User: Which surface of the target does this minibinder cover? The target is a bacterial BFN domain-containing protein.

Target: MREMTIESVRLSLTNYQRVVILREKGTDRYLPIWIGPAEADAIAVRLQDVAVARPLTHDLLRNILDELGARVVYIVVNDLANDTFYARIVLEFNGRTLEIDSRPSDAIALAVRAEVPIFAEESVLDQAGVTLDEEPETEPAQAASEPVTPERTKPVDPQELEKLGAFKEFIEGLDLDDFDERRKS

Starting binder: GREVFIEFGPAESEGSRSSSRVIVRVDRAPRSDMSPEEILRAAAEELRSIGMSPERIRRVLEQVAEALQ

Co-folded model of the target and the binder:
């Protein structure tokens, strides 16, 4: 099996798909896995080091394992069958090794909390691994993907300023303070 | 239409900035006809659901808005 790192969790705003992207250590081979929104959030919370007021589901899972005296050792994305990825959570309990079947999304969310290695079997990487050398196939890398440089010497277009101002007003009009009330549930 | 992504990577220790990334690319998504305001609202909801502070959310939304230009 090959050790993996989490490259990113990608959230599409337009079609709501969530993908965790794992990278094989020492290579440019990636393993993209479609995951559910709750599990994507659980992973993203840990990647972004977001402070939460109450334990999320995967924090609760870790707490239960700790109270029972079960230690997470590692997880592995061990199989791909019928377009479904499978994982195992490897535990140590009372001197025994236990392997628990899991969705990859849940196993990964637990692994980031327990701070343990993530693996993928070579057969999974051979079937579903990709080299992401990311050429923009629908559009050449052009002005739309170009980074905005801070050292522009040209005058700013007044119409672009007006558009930016409208977005700023829209953003400032969002009631972001309402979010704190929802975390208390 | 456009497909807009937010990527969450591991936190960077350098610069003290959020490691959140926004990628804007043209896609062959025949049902993606969301307005810029709908995209910003969807982004705000996603960032809120993971518990980001309002200040961090505003900064990411500004990046989304720039990408939508």
């Amino acid at each position: 099996m090959r050790e993996m790192t989490i490259e990113s969790v990608r959230l599409s705003l337009t079609n709501y798909q969530r993908v965790v992207i794992l990278r094989e250590k020492g290579t440019d081979r990636y393993l993209p896995i479609w995951i559910g929104p709750a599990e994507a959030d659980a992973i993203a919370v840990r990647l972004q080091d977001v402070a939460v007021a109450r334990p999320l589901t995967h924090d609760l899972l870790r707490n239960i394992l700790d109270e029972l005296g079960a230690r997470v050792v590692y997880i592995v994305v061990n199989d791909l069958a019928n377009d479904t990825f499978y994982a195992r959570i490897v535990l140590e309990f009372n001197g025994r090794t236990l392997e628990i079947d899991s969705r990859p999304s849940d196993a990964i969310a637990l692994a980031v909390r327990a701070e343990v290695p993530i693996f993928a079997e070579e057969s999974v990487l051979d079937q579903a691994g990709v080299t992401l050398d990311e050429e923009p196939e629908t559009e050449p890398a052009q002005a739309a993907s170009e980074p905005v440089t801070p050292e522009r010497t040209k005058p700013v277009d007044p119409q672009e300023l007006e558009k930016l101002g409208a977005f700023k007003e829209f953003i400032e009009g969002l009631d972001l303070d309402d979010f704190d009330e929802r975390r208390k549930s | 239409g456009r497909e807009v992504f937010i990527e969450f990577g591991p936190a960077e220790s350098e610069g003290s900035r959020s490691s959140s990334r926004v990628i804007v690319r043209v896609d062959r998504a025949p049902r993606s006809d969301m307005s810029p305001e709908e995209i910003l609202r969807a982004a705000a909801e996603e960032l809120r659901s993971i518990g980001m502070s309002p200040e961090r959310i505003r900064r990411v939304l500004e990046q989304v808005a720039e990408a939508l230009q």

Reply: It covers an exposed strand edge, the neighboring helix and a hydrophobic stretch near the C-terminus. The binder's first strand pairs with the target's V9, L11 and L13, while its helices reach the target's D41 to Q48 and the patch around F167 and F170. All structures and outcomes here are computed, and none is measured.

User: What does R25K/R56L do to the binder?

Reply: It ranks about the same, so the starting binder remains the working design. On the second strand, K25 loses arginine's proximity to the like-charged target R10. On the second helix, L56 trades a hydrogen bond to target Q48 for packing against D41, A44, V45 and Q48. The pose shifts, with gains and losses that may cancel.

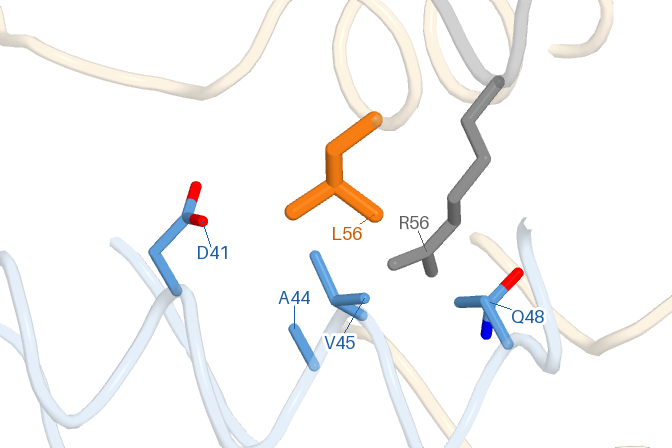
R56L beside target D41, A44, V45 and Q48, with the old binder laid onto the new pose, the old side chain gray, the new one orange and target residues blue. In every panel, a dashed line is a polar contact in that particular model; the text follows the consensus of the predictions, so the two can differ.

User: How does E3R/A43V fare?

Reply: The modelled interface is essentially unchanged, and neither mutation is kept. In the first strand, E3 hydrogen-bonds to target S12 and N15, whereas R3 only grazes T14 and N15. In the first helix, V43 rests on target L13 just as alanine does.

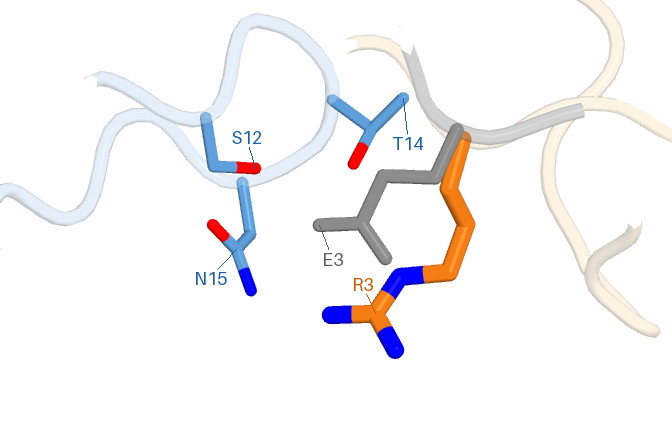
E3R with target S12, T14 and N15.

User: What about G9F/L61F?

Reply: This design ranks worse and is dropped. In the working design, G9 ends the first strand with a backbone hydrogen bond to target Q48, and L61 in the second helix meets target I171. The variant has no reliable pose, so crowding by either ring is only a guess.

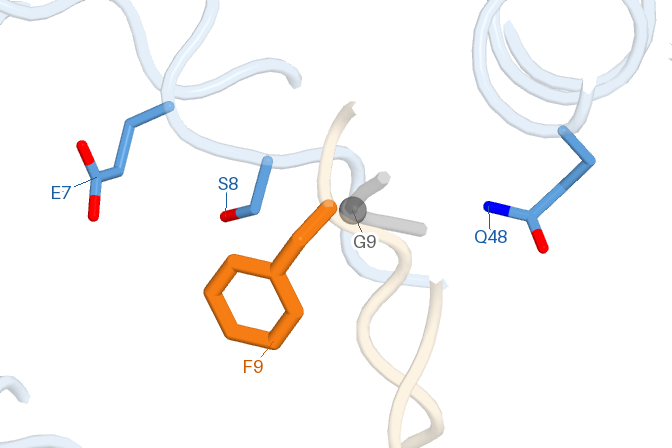
G9F with target E7, S8 and Q48.

User: And E37N/R56A?

Reply: The pair is computed to be neutral and is not retained. N37, in the first helix, keeps glutamate's packing against target F170, while A56 gives up the hydrogen bond to target Q48. Both replacements of R56 are tolerated in their pairs, suggesting that this bond is dispensable.

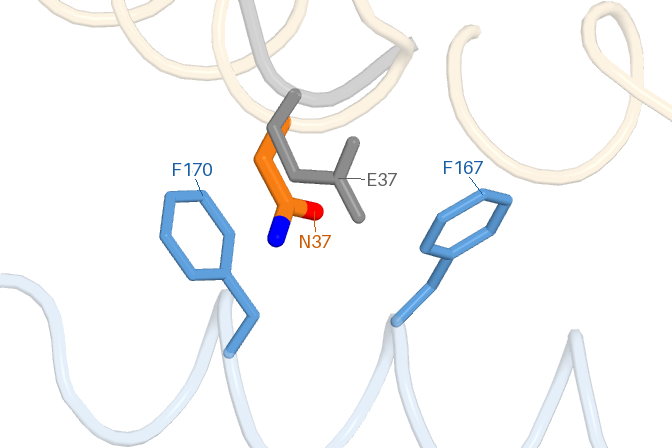
E37N with target F167 and F170.

User: What happens with E7D/E45R?

Reply: The modelled interface improves, and this becomes the working design. D7, in the first strand, keeps glutamate's packing and salt bridge with target R10. In the first helix, E45 has no lasting target contact, while R45 brushes target Y16. The shorter acid may hold its bridge with less flexibility, but the contacts change little and neither mutation can take sole credit.

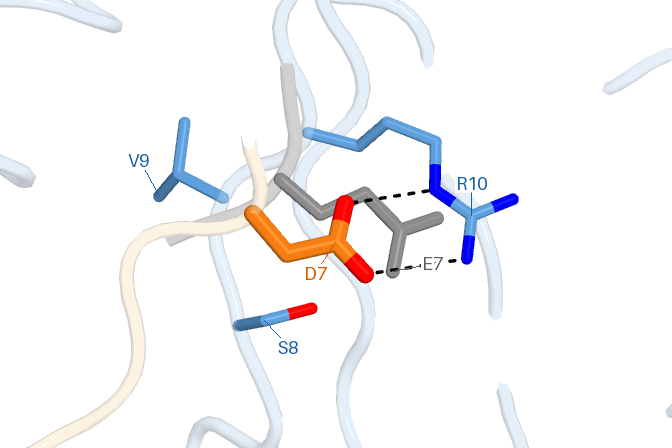
E7D with target S8, V9 and R10.

User: How does A65Q/Q69M compare?

Reply: Its rank hardly moves, so the working design stands. A65, in the second helix, lies against target F167, and the terminal Q69 against target L164. The pose shifts and neither replacement holds a steady contact, suggesting that the binder's tail contributes little.

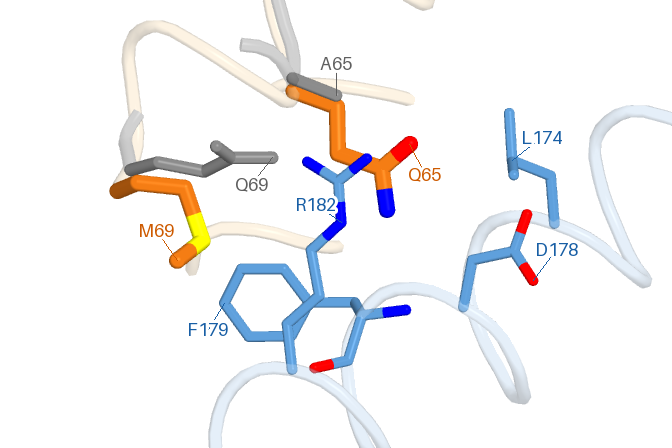
A65Q/Q69M with target L174, D178, F179 and R182, the old binder laid onto the new pose.

User: What comes of P10I?

Reply: It is computed to be unfavorable and is set aside. In the loop after the first strand, P10 lightly touches target I6, E7 and L47, and isoleucine grazes only the latter two. That small difference explains little. Proline restricts the backbone, so it may help shape this loop.

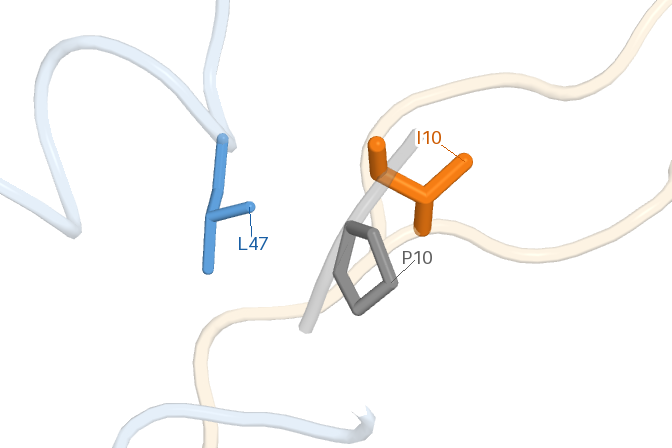
P10I with target L47, the old binder laid onto the new pose.

User: And E38S?

Reply: The design ranks about level and is not carried forward. Neither side chain at this first-helix position makes a steady target contact, which fits the outcome, although neighboring I39 gains packing against target L13.

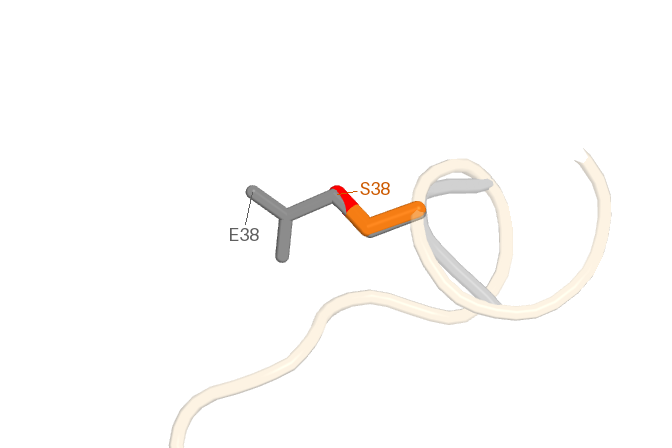
E38S, with no target residue close enough to be drawn.

User: What does R2E/D7N do?

Reply: The modelled interface deteriorates sharply, and the pair is rejected. At the start of the first strand, E2 loses arginine's faint touch on target T14. N7 still lies against target R10, but a neutral amide cannot form aspartate's salt bridge. That loss is a plausible cause, though the charge reversal at position 2 may also matter.

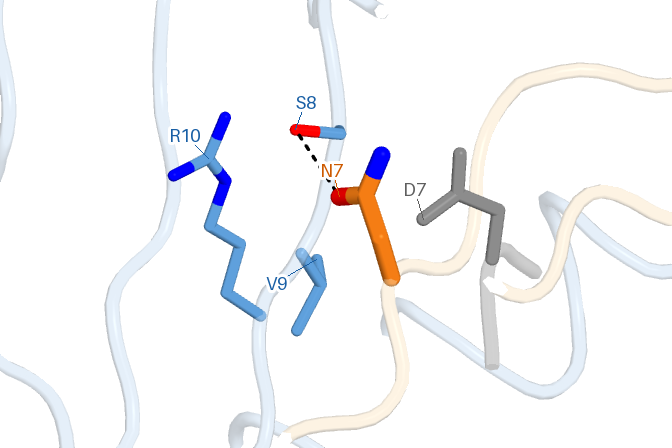
D7N with target S8, V9 and R10.

User: What about I6F/A42F?

Reply: It ranks far worse and is discarded. In the working design, the binder's I6 pairs its backbone with target L11 and packs against L13, while A42 in the first helix skims target L13 and Y16. The variant cannot be placed with confidence. One or both rings may be too bulky around L13.

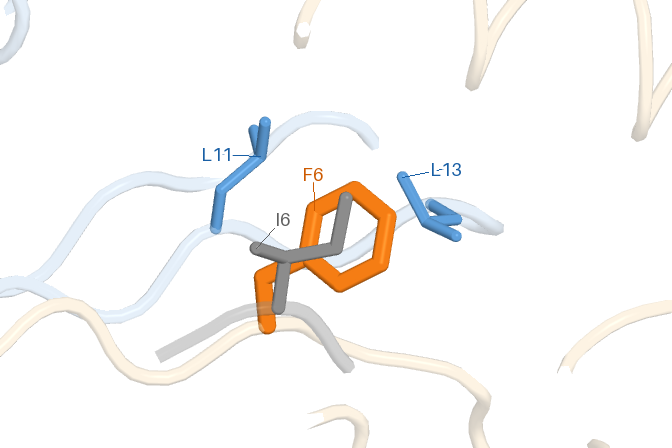
I6F with target L11 and L13.

User: How does R2K/R21L fare?

Reply: These mutations are computed to be unfavorable and are left behind. K2 grazes target T14 as arginine does, and L21 on the second strand retains the backbone hydrogen bond to target Q48. With both preserved, the contacts do not explain the decline.

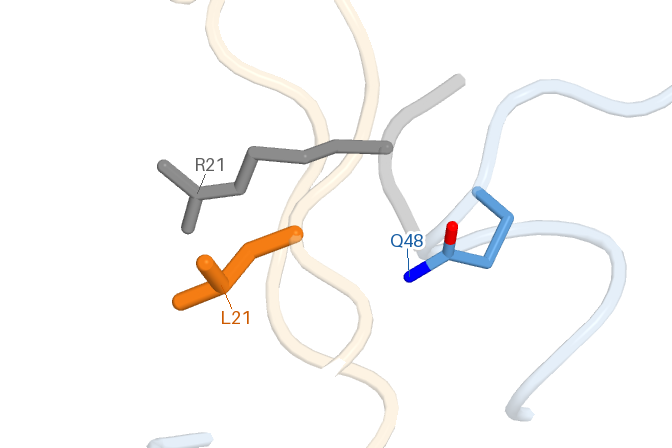
R21L with target Q48.

User: And I6M/I39G?

Reply: The modelled interface deteriorates greatly, so the working design stays. The mutations replace the binder's I6, in the paired strand, and I39, which rests on target T14 from the first helix. No dependable pose emerges. Methionine lacks isoleucine's strand-favoring branch, while glycine removes packing and can loosen a helix, so either could be responsible.

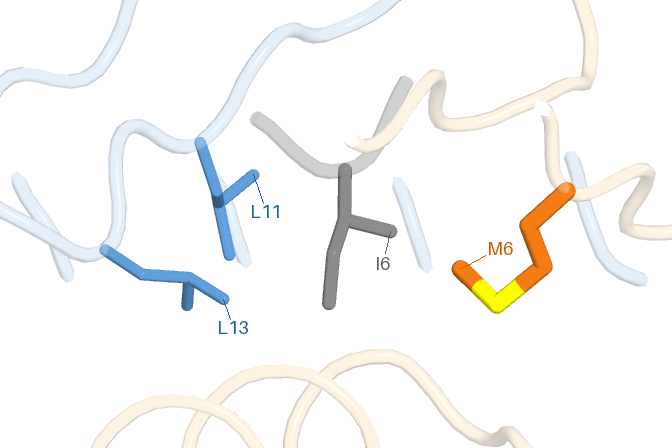
I6M with target L11 and L13, the variant laid onto the earlier design's pose.

User: What happens with A42V/S49R?

Reply: This pair ranks better and joins the working design. Both positions are in the first helix. V42 packs against target L13 and Y16, which alanine only skims. R49 replaces serine's hydrogen bond to target D41 with a salt bridge, although it also approaches the positive target R18. The binder's I39 and V64 gain contact with L13 too. Fuller hydrophobic cover and the new charge pair may both help.

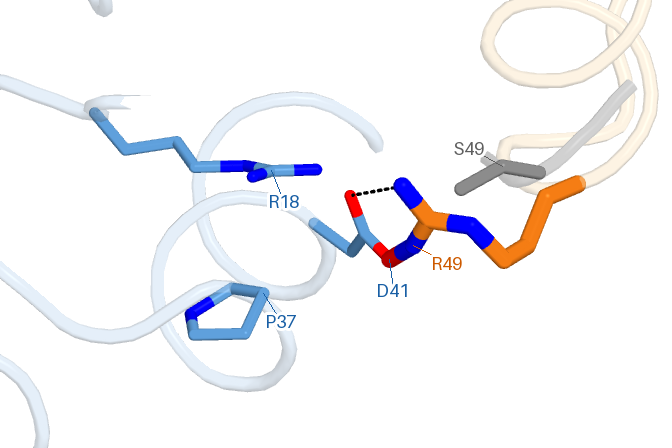
S49R with target R18, P37 and D41.

User: How does I6L/R25V compare?

Reply: It ranks worse and is not adopted. L6 keeps the backbone pairing with target L11 and the packing on L13, and adds packing on L11. V25 removes a positive charge near target R10 and only grazes it. Yet the pose shifts, and the binder's V64 loses L13. Position 6 may prefer isoleucine's shape, though every substitution there comes with another mutation.

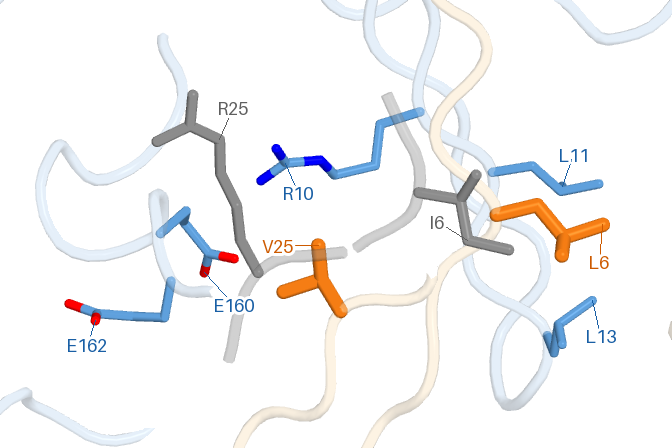
I6L/R25V with target R10, L11, L13, E160 and E162.

User: What about R28I/A29V?

Reply: The pair is computed to be strongly unfavorable and is dropped. These positions, in the second strand and following loop, have no steady target contact before or after. Elsewhere, the binder's I50 loses target V45 and Q69 loses target L164, which hardly explains so large a decline. An effect on the binder's own fold is possible.

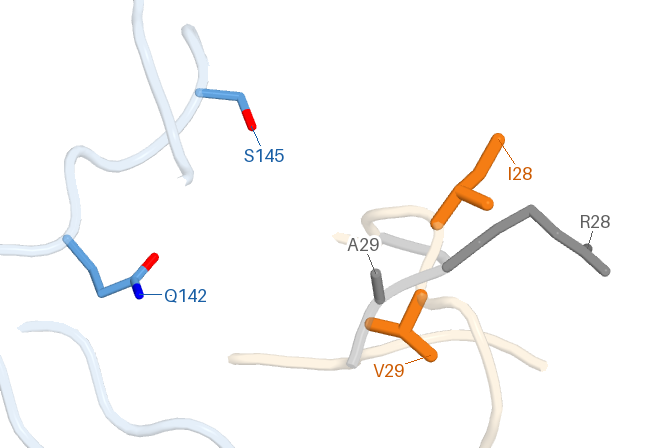
R28I/A29V with target Q142 and S145.

User: What comes of G9L?

Reply: The modelled interface improves, and the mutation enters the working design. L9 keeps glycine's backbone hydrogen bond to target Q48 and adds packing against target S8. The binder's R48 also gains a salt bridge to target D178, while I50 moves its contact from target V45 to D41. Leucine plausibly covers surface that glycine leaves bare. The earlier G9F came with L61F, so it does not establish a size limit here.

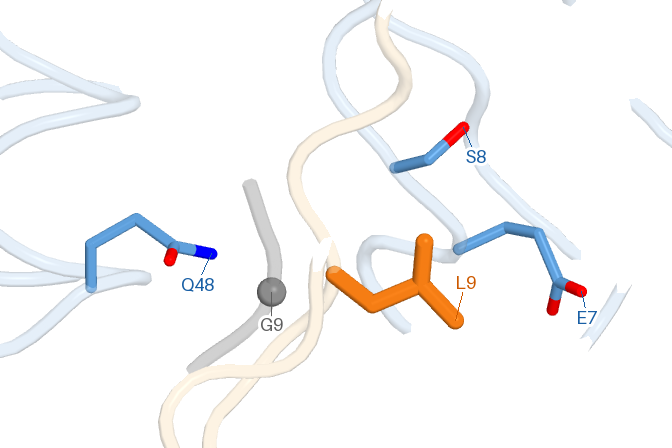
G9L with target E7, S8 and Q48.

User: Which design is best overall?

Reply: The one carrying E7D/G9L/A42V/E45R/S49R. It ranks far better than the starting binder, and its interface is predicted with confidence.

Final binder: GREVFIDFLPAESEGSRSSSRVIVRVDRAPRSDMSPEEILRVAARELRRIGMSPERIRRVLEQVAEALQ

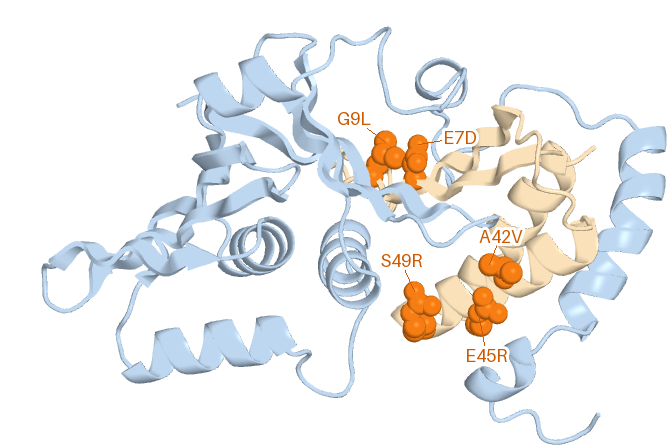
The whole final complex, with the target pale blue, the binder pale orange and side chains that differ from the start as orange spheres.

User: What does this target want from a binder?

Reply: The predictions favor a strand whose positions 4, 6 and 8 pair with the target's L13, L11 and V9. They favor isoleucine at binder position 6, an acid at 7 facing target R10, leucine at 9 against target S8, and proline at 10.

In the helices, the favored design surrounds target L13 with modest aliphatic side chains, the binder's I39, V42, A43 and V64. Its R48 and R49 meet target D178 and D41, and its E46 meets target R18. The binder's P36, L40, I57 and L61 cover the hydrophobic patch of target F167, F170, I171 and L176, though that patch's importance is never isolated. Binder positions 3, 37, 38, 56, 65 and 69 appear more forgiving.

The predictions argue against isoleucine at binder position 10. With less certainty, because the mutations come in pairs, they also disfavor neutralizing position 7, crowding target L13 with aromatic rings, putting glycine at 39, and treating 28 and 29 as free to change just because they make no steady target contact.